The target was a bacterial Rieske (2Fe-2S) protein.

Target sequence: MTTPNAPTQRRLGRADELPDGAVNPYYLDDRKWRVSVARVAGKLYAFDDLCTHEACPLSAGMLTGTTILCQCHGCRYDIATGTVLKGPAVRPLATYEVTETDGMITISG

Starting minibinder sequence: SELKRKIDEFERYVNYLRREFKKVKIKNEEVQRIRNFLKIFKREVKEARESKDPERTARDVALYMKMLRMIERAIKRHLKAQ

Here is the predicted structure of the unmutated complex.
């Protein structure tokens, strides 16, 4: 991600609303973009909310460590890398840089 | 074998949770998600028994057992509330 300008920063929500093990969805760009953020062992991970198989919300899935299980067809992803761990999904999950600043969660994208 | 015992344990836990889940009378989004996960895990038991990759299967079963404990807690919360 390189530009003459800085990447767009987007404030999502309060950091204290996202405890360890939780996944929260956020709606951006006039609700055209759904992104999820998870906290795992104190670290934040941001990724597209929609499963790359049939667009089921991953925020409604099950998070165990950095593995998320989709409720619709059992796709599994590593949320740190976006890698598909088990199909039927084939395409990787998009991930984003996420930071915690002044009590707020912010992504770059 | 050790893997066979782990798969047997996985199957017994899935079957137990499916029986407990039948006692949940409320219909809401969380209950529907539990139903969906239990269907997935039922299929995963079958896939584990048919797998040709024992190392991958052992890792998957271990992961699913952790997830089933989360499902059990959710089922118990619903049962306690009704």

All structures and binding outcomes here were predicted by computation, and none was measured.

With F37->Y + D60->G, the binder was predicted to engage the target far less well than the starting design, which remained the reference. The variant could not be placed reliably. Binder F37, on helix 2, had rested against target G61, M62, L69 and Q71, while D60, on helix 3, had formed a salt bridge with target R76. Burying a hydroxyl, losing the bridge or loosening the helix with glycine could each have contributed.

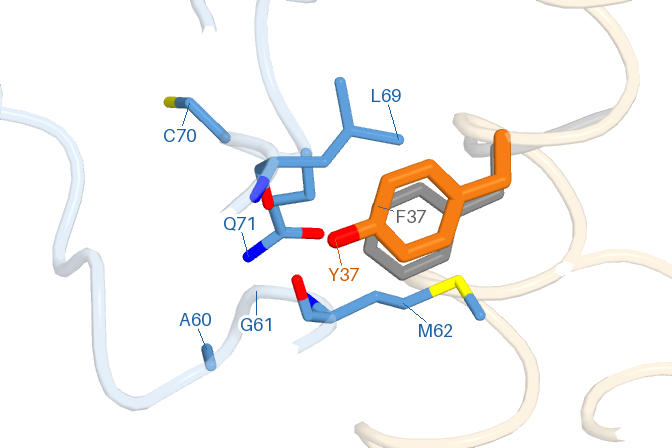
F37->Y overlaid on the earlier pose near target M62, L69 and Q71, with the old side chain gray, the new one orange and target residues blue. Here and below, any dashes link polar atoms that lie close in one sampled model; the description keeps to bonds found in a majority of the models.

The computed outcome for R43->E + D60->N was strongly negative for binding. On helix 2, binder R43 had donated a hydrogen bond to the backbone of target H73, whereas E43 found no lasting partner. Binder N60 still reached target R76, but through a hydrogen bond in place of the salt bridge. Either loss may have mattered.

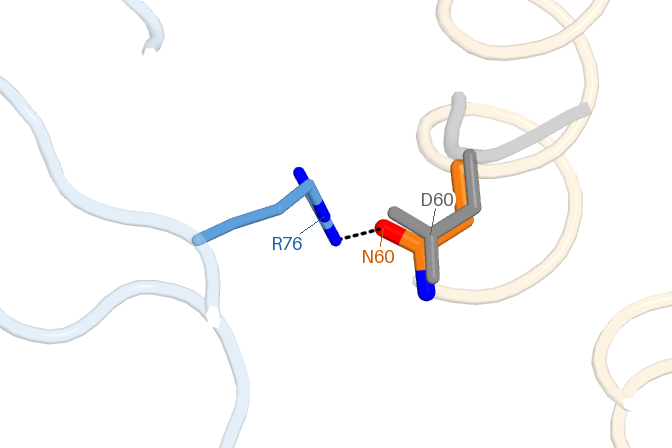
Binder D60->N beside target R76.

The I40->L + M67->I change hurt predicted binding badly. On helix 2, binder L40 traded target Q71 for L69 while keeping H73 and G74, and on helix 3, I67 kept target M62 and L69 but lost T64. Other binder residues shifted too: R33 left target Q71, and R43 moved its hydrogen bond from the backbone of target H73 to that of C72. Both swaps were hydrophobic, so shape was the likelier problem.

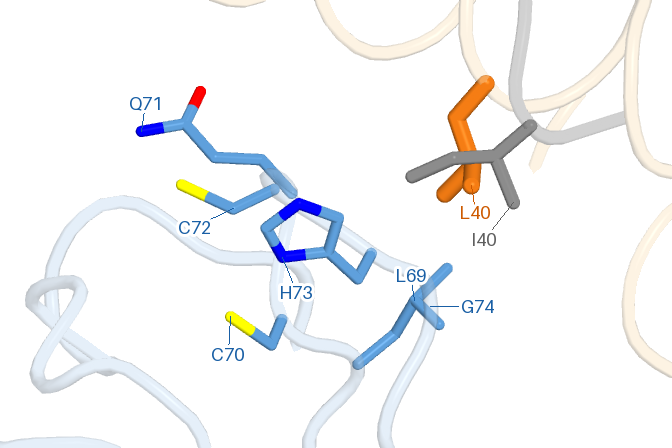
Binder I40->L among target L69, Q71, H73 and G74.

The N36->G form of the binder was modelled to grip the target less tightly. Its asparagine, on helix 2, had hydrogen-bonded to target Q71, and glycine offered nothing in its place. The lost bond was a plausible cause, perhaps together with glycine's poor support for a helix.

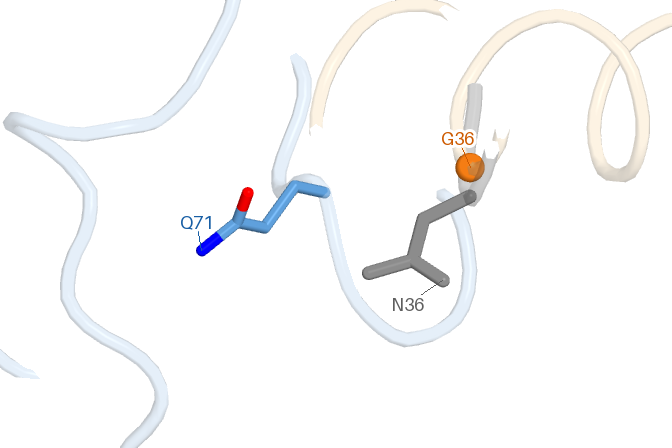
Binder N36->G beside target Q71.

Predicted binding strength for R56->M + M67->A was far lower than for the reference. On helix 3, binder M56 escaped the nearby like charge of target R76 but gave up a hydrogen bond to the backbone of target L85. Binder A67 only grazed target M62 and T64 and no longer reached L69. These losses apparently outweighed any relief from repulsion.

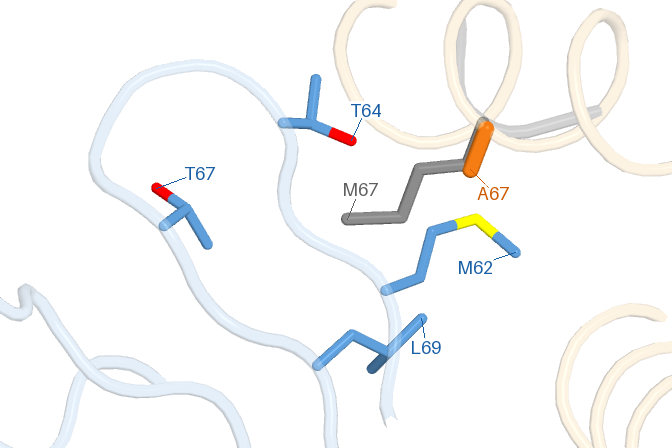
Binder M67->A facing target M62, T64 and L69.

With M70->Q, on helix 3, the binder's predicted engagement was enhanced. Glutamine kept the methionine's contact with target M62 and added hydrogen bonds to target T64 and the backbone of target L63. An amide of similar reach seemed to suit this strand, where polar groups lay beside a hydrophobic side chain. This design became the reference.

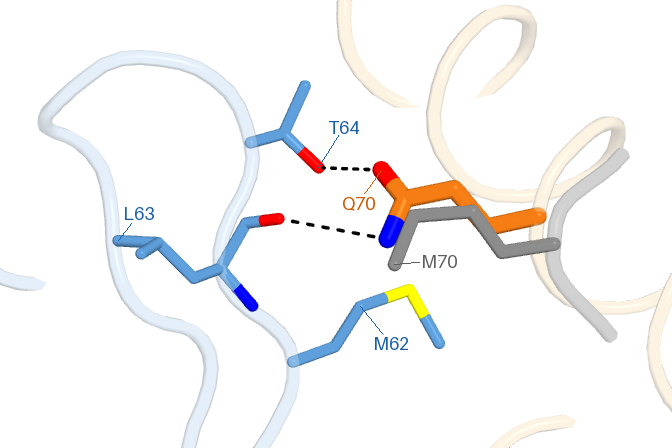
Binder M70->Q alongside target M62, L63 and T64.

Against the new reference, F37->Q was computed to be strongly negative for binding. No dependable bound arrangement emerged. The binder's ring had covered target G61, M62, L69 and Q71, and a flexible polar side chain was probably a poor substitute on that largely nonpolar patch. Glutamine's benefit at binder position 70 did not transfer here.

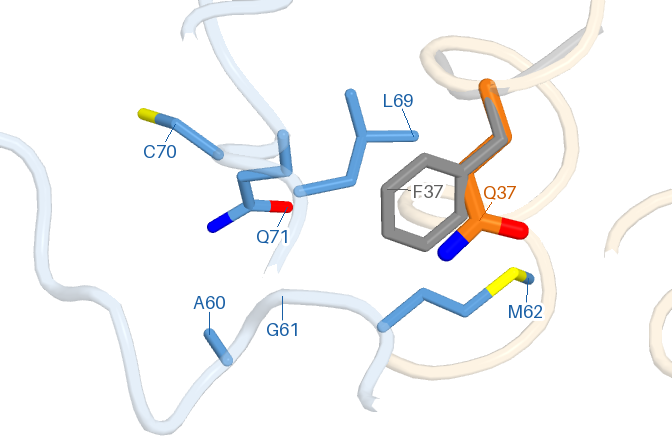
Binder F37->Q near target G61, M62, L69 and Q71.

The F37->K + K66->F change severely hurt predicted binding and left the binder's placement uncertain. It put a charge where the binder's ring had met target M62 and L69, and a ring on helix 3 where binder K66 had leaned on target T64. Given the previous design, losing F37 may have been enough, so little could be concluded about F66.

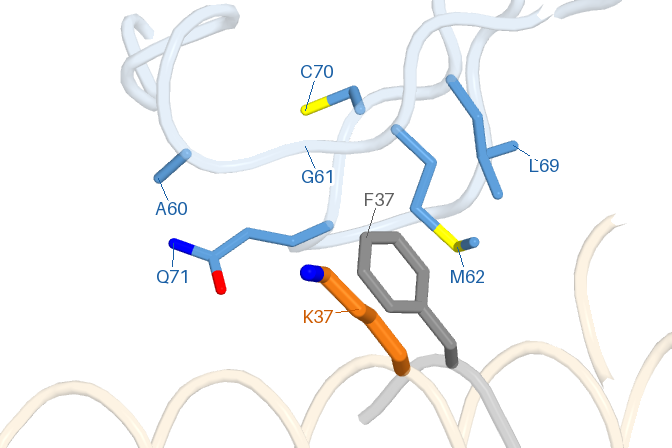
Binder F37->K near target M62, L69 and Q71.

The E47->W + M67->N form was expected to hold the target far less tightly, and its modelled contacts were too uncertain to interpret. In the reference, binder E47 on helix 2 formed a salt bridge with target K86, and binder M67 spanned target M62, T64 and L69. Tryptophan lacked the charge for the first role, and asparagine was probably too short and polar for the second.

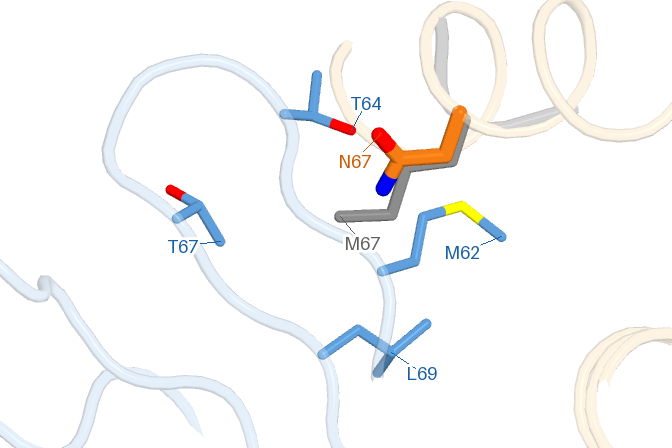
Binder M67->N overlaid on the earlier pose, with target M62, T64 and L69.

Computed binding strength for I40->Y + L63->Y fell far below the reference, with no trustworthy complex to inspect. Binder I40 had fitted against target Q71 and G74, and the binder's L63, on helix 3, against target T64, T67 and R76. Bulky rings may have crowded either site, though the pair did not reveal which.

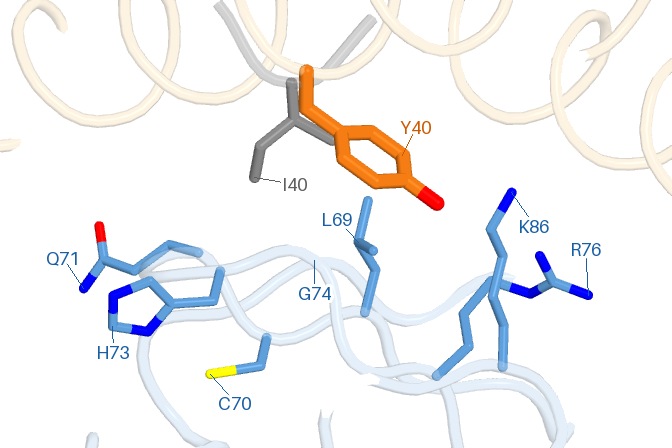
Binder I40->Y among target L69, Q71, H73 and G74.

With F37->A + I40->A, predicted engagement was greatly impaired, and the binder had no well-defined position on the target. These neighbors on helix 2 had together covered target G61, M62, L69, Q71 and G74. Alanine generally favors helices, so the missing hydrophobic bulk was a likelier cause than a weakened helix.

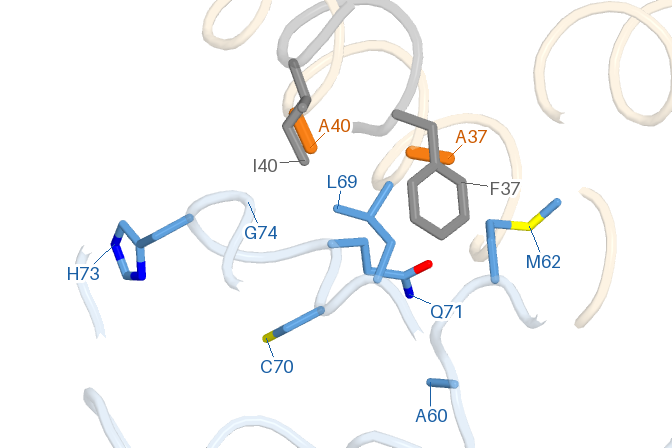
Binder F37->A + I40->A opposite target M62, L69, Q71 and G74.

The computed result for E44->Q + Q70->I was sharply negative for binding, and the new contacts could not be established. The first swap neutralized a helix 2 residue that had formed a salt bridge with target K86. The second removed the amide that had bonded to target T64 and the backbone of target L63. Both were plausible costs, but their shares remained unknown.

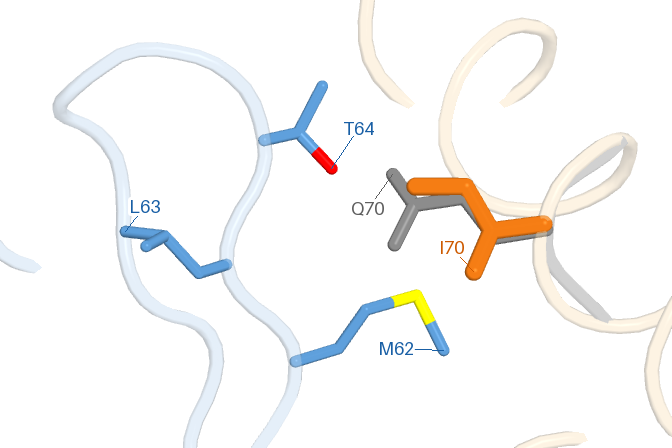
Binder Q70->I overlaid on the earlier pose, with target M62, L63 and T64.

The F37->I change hurt predicted binding greatly. Isoleucine still touched target M62 and Q71 but missed G61 and L69, and binder F41 also lost its contact with target L69. Hydrophobicity alone therefore seemed insufficient at binder position 37, where the breadth and reach of the flat ring probably mattered.

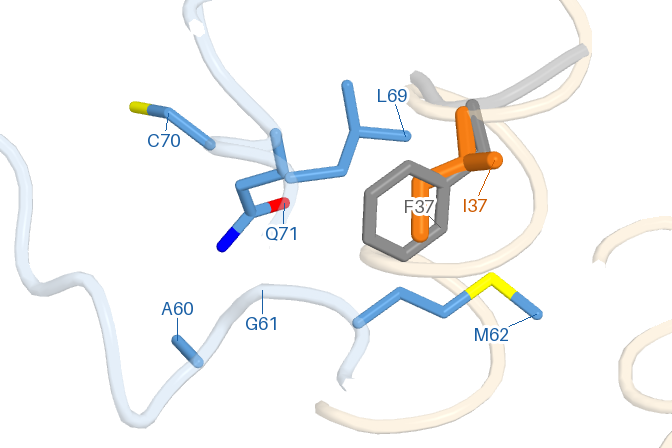
Binder F37->I near target G61, M62, L69 and Q71.

The F37->N + I71->W form was predicted to grip far less tightly and gave no credible bound structure. A small amide replaced the binder's ring, while a large indole replaced a helix 3 residue that had lain against target M62. The result matched every earlier replacement of binder F37, so tryptophan could not be judged separately.

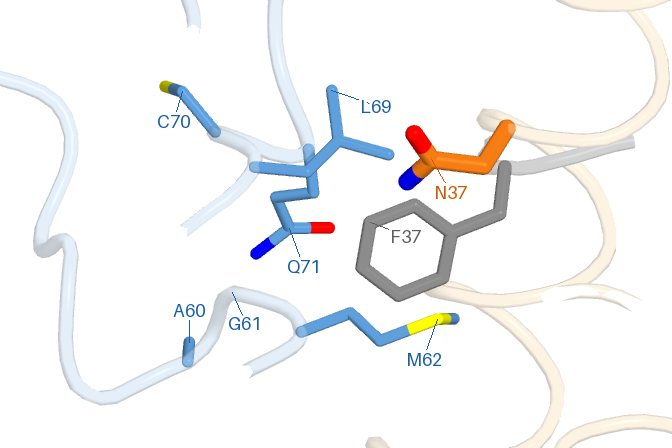
Binder F37->N overlaid on the earlier pose, with target M62, L69 and Q71.

Predicted binding strength for R56->K + L63->I was higher than for the reference. Binder K56 kept the hydrogen bond to the backbone of target L85 and still sat near the like charge of target R76. Binder I63 retained target T64 and T67 but no longer touched R76, and binder I40 regained a contact with target H73 that had lapsed with M70->Q. Less crowding around target R76 was one possible explanation, though neither swap was isolated. Both were carried into the new reference.

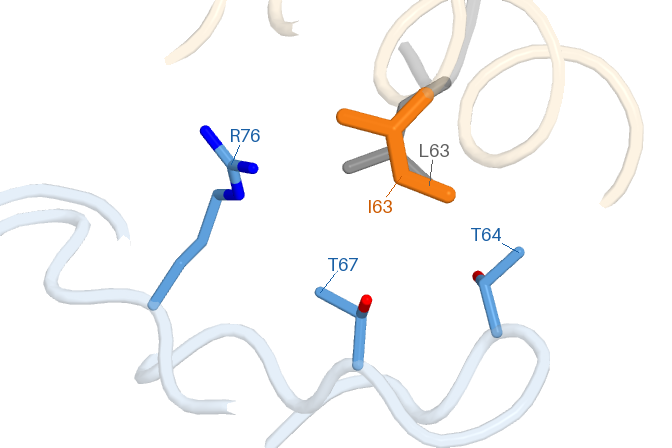
Binder L63->I facing target T64, T67 and R76.

With K22->R + I71->T, predicted engagement was enhanced again. Binder position 22, on helix 1, made no consistent contact with the target as either residue, and binder T71 only brushed target M62, which isoleucine had met more fully. The contacts did not explain the gain. The design became the reference with both swaps in place.

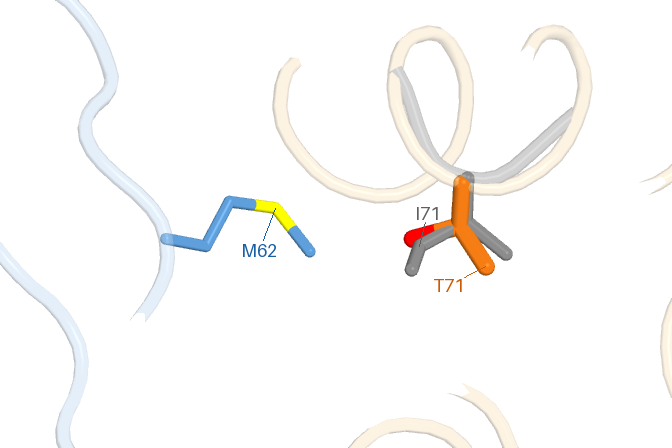
Binder I71->T beside target M62.

The computed outcome for I63->E was about flat for binding. Binder E63 gave up the isoleucine's close fit against target T64 and T67 and only skimmed T67 and R76, forming no salt bridge. Binder M67 gained a contact with target R76, which may have compensated. The reference kept I63.

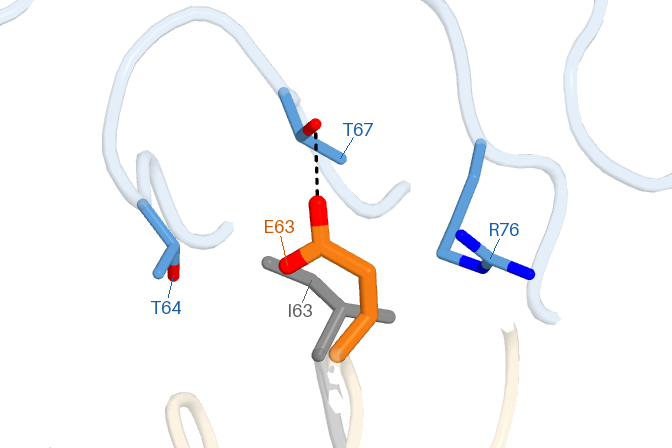
Binder I63->E facing target T64, T67 and R76.

The best design overall carried K22->R + R56->K + L63->I + M70->Q + I71->T. It was predicted to bind far better than the start, and its interface was modelled with confidence.

Final sequence: SELKRKIDEFERYVNYLRREFRKVKIKNEEVQRIRNFLKIFKREVKEARESKDPEKTARDVAIYMKMLRQTERAIKRHLKAQ

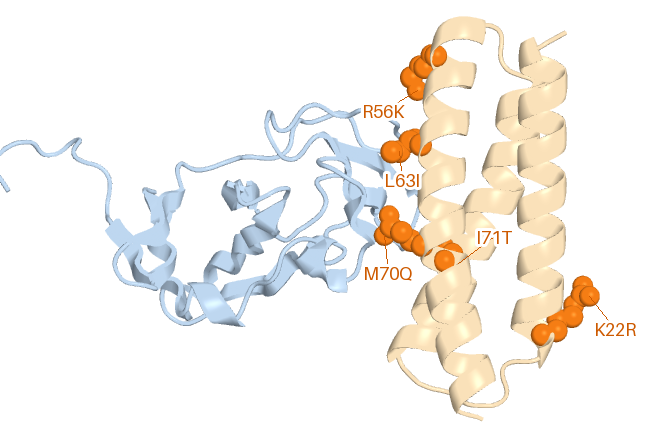
The final complex, with the target pale blue, the binder pale orange and the side chains that differed from the start as orange spheres.

The predictions favored a hydrophobic center over target M62 and L69, supplied by binder F37, F41 and M67, with I40 alongside. Phenylalanine at 37 had the strongest support, since every replacement fared far worse, including two made alone. Binder I40 and M67 also looked worth keeping, although they were changed only in paired swaps.

Around that center, the predictions favored amides at binder 36, for target Q71, and at binder 70, for target T64 and the backbone of target L63. The best design also kept binder E44 and E47 opposite target K86, binder D60 and Y64 at target R76, and binder R43 at the backbone of target H73, though none of these was tested alone. Binder K56 and I63 were favored as a pair, while position 63 tolerated glutamate and position 71 did not need a large hydrophobic residue. The swaps to avoid were those that replaced the binder's ring at 37, reshaped the hydrophobic residues beside it, or stripped away the surrounding hydrogen bonds and salt bridges.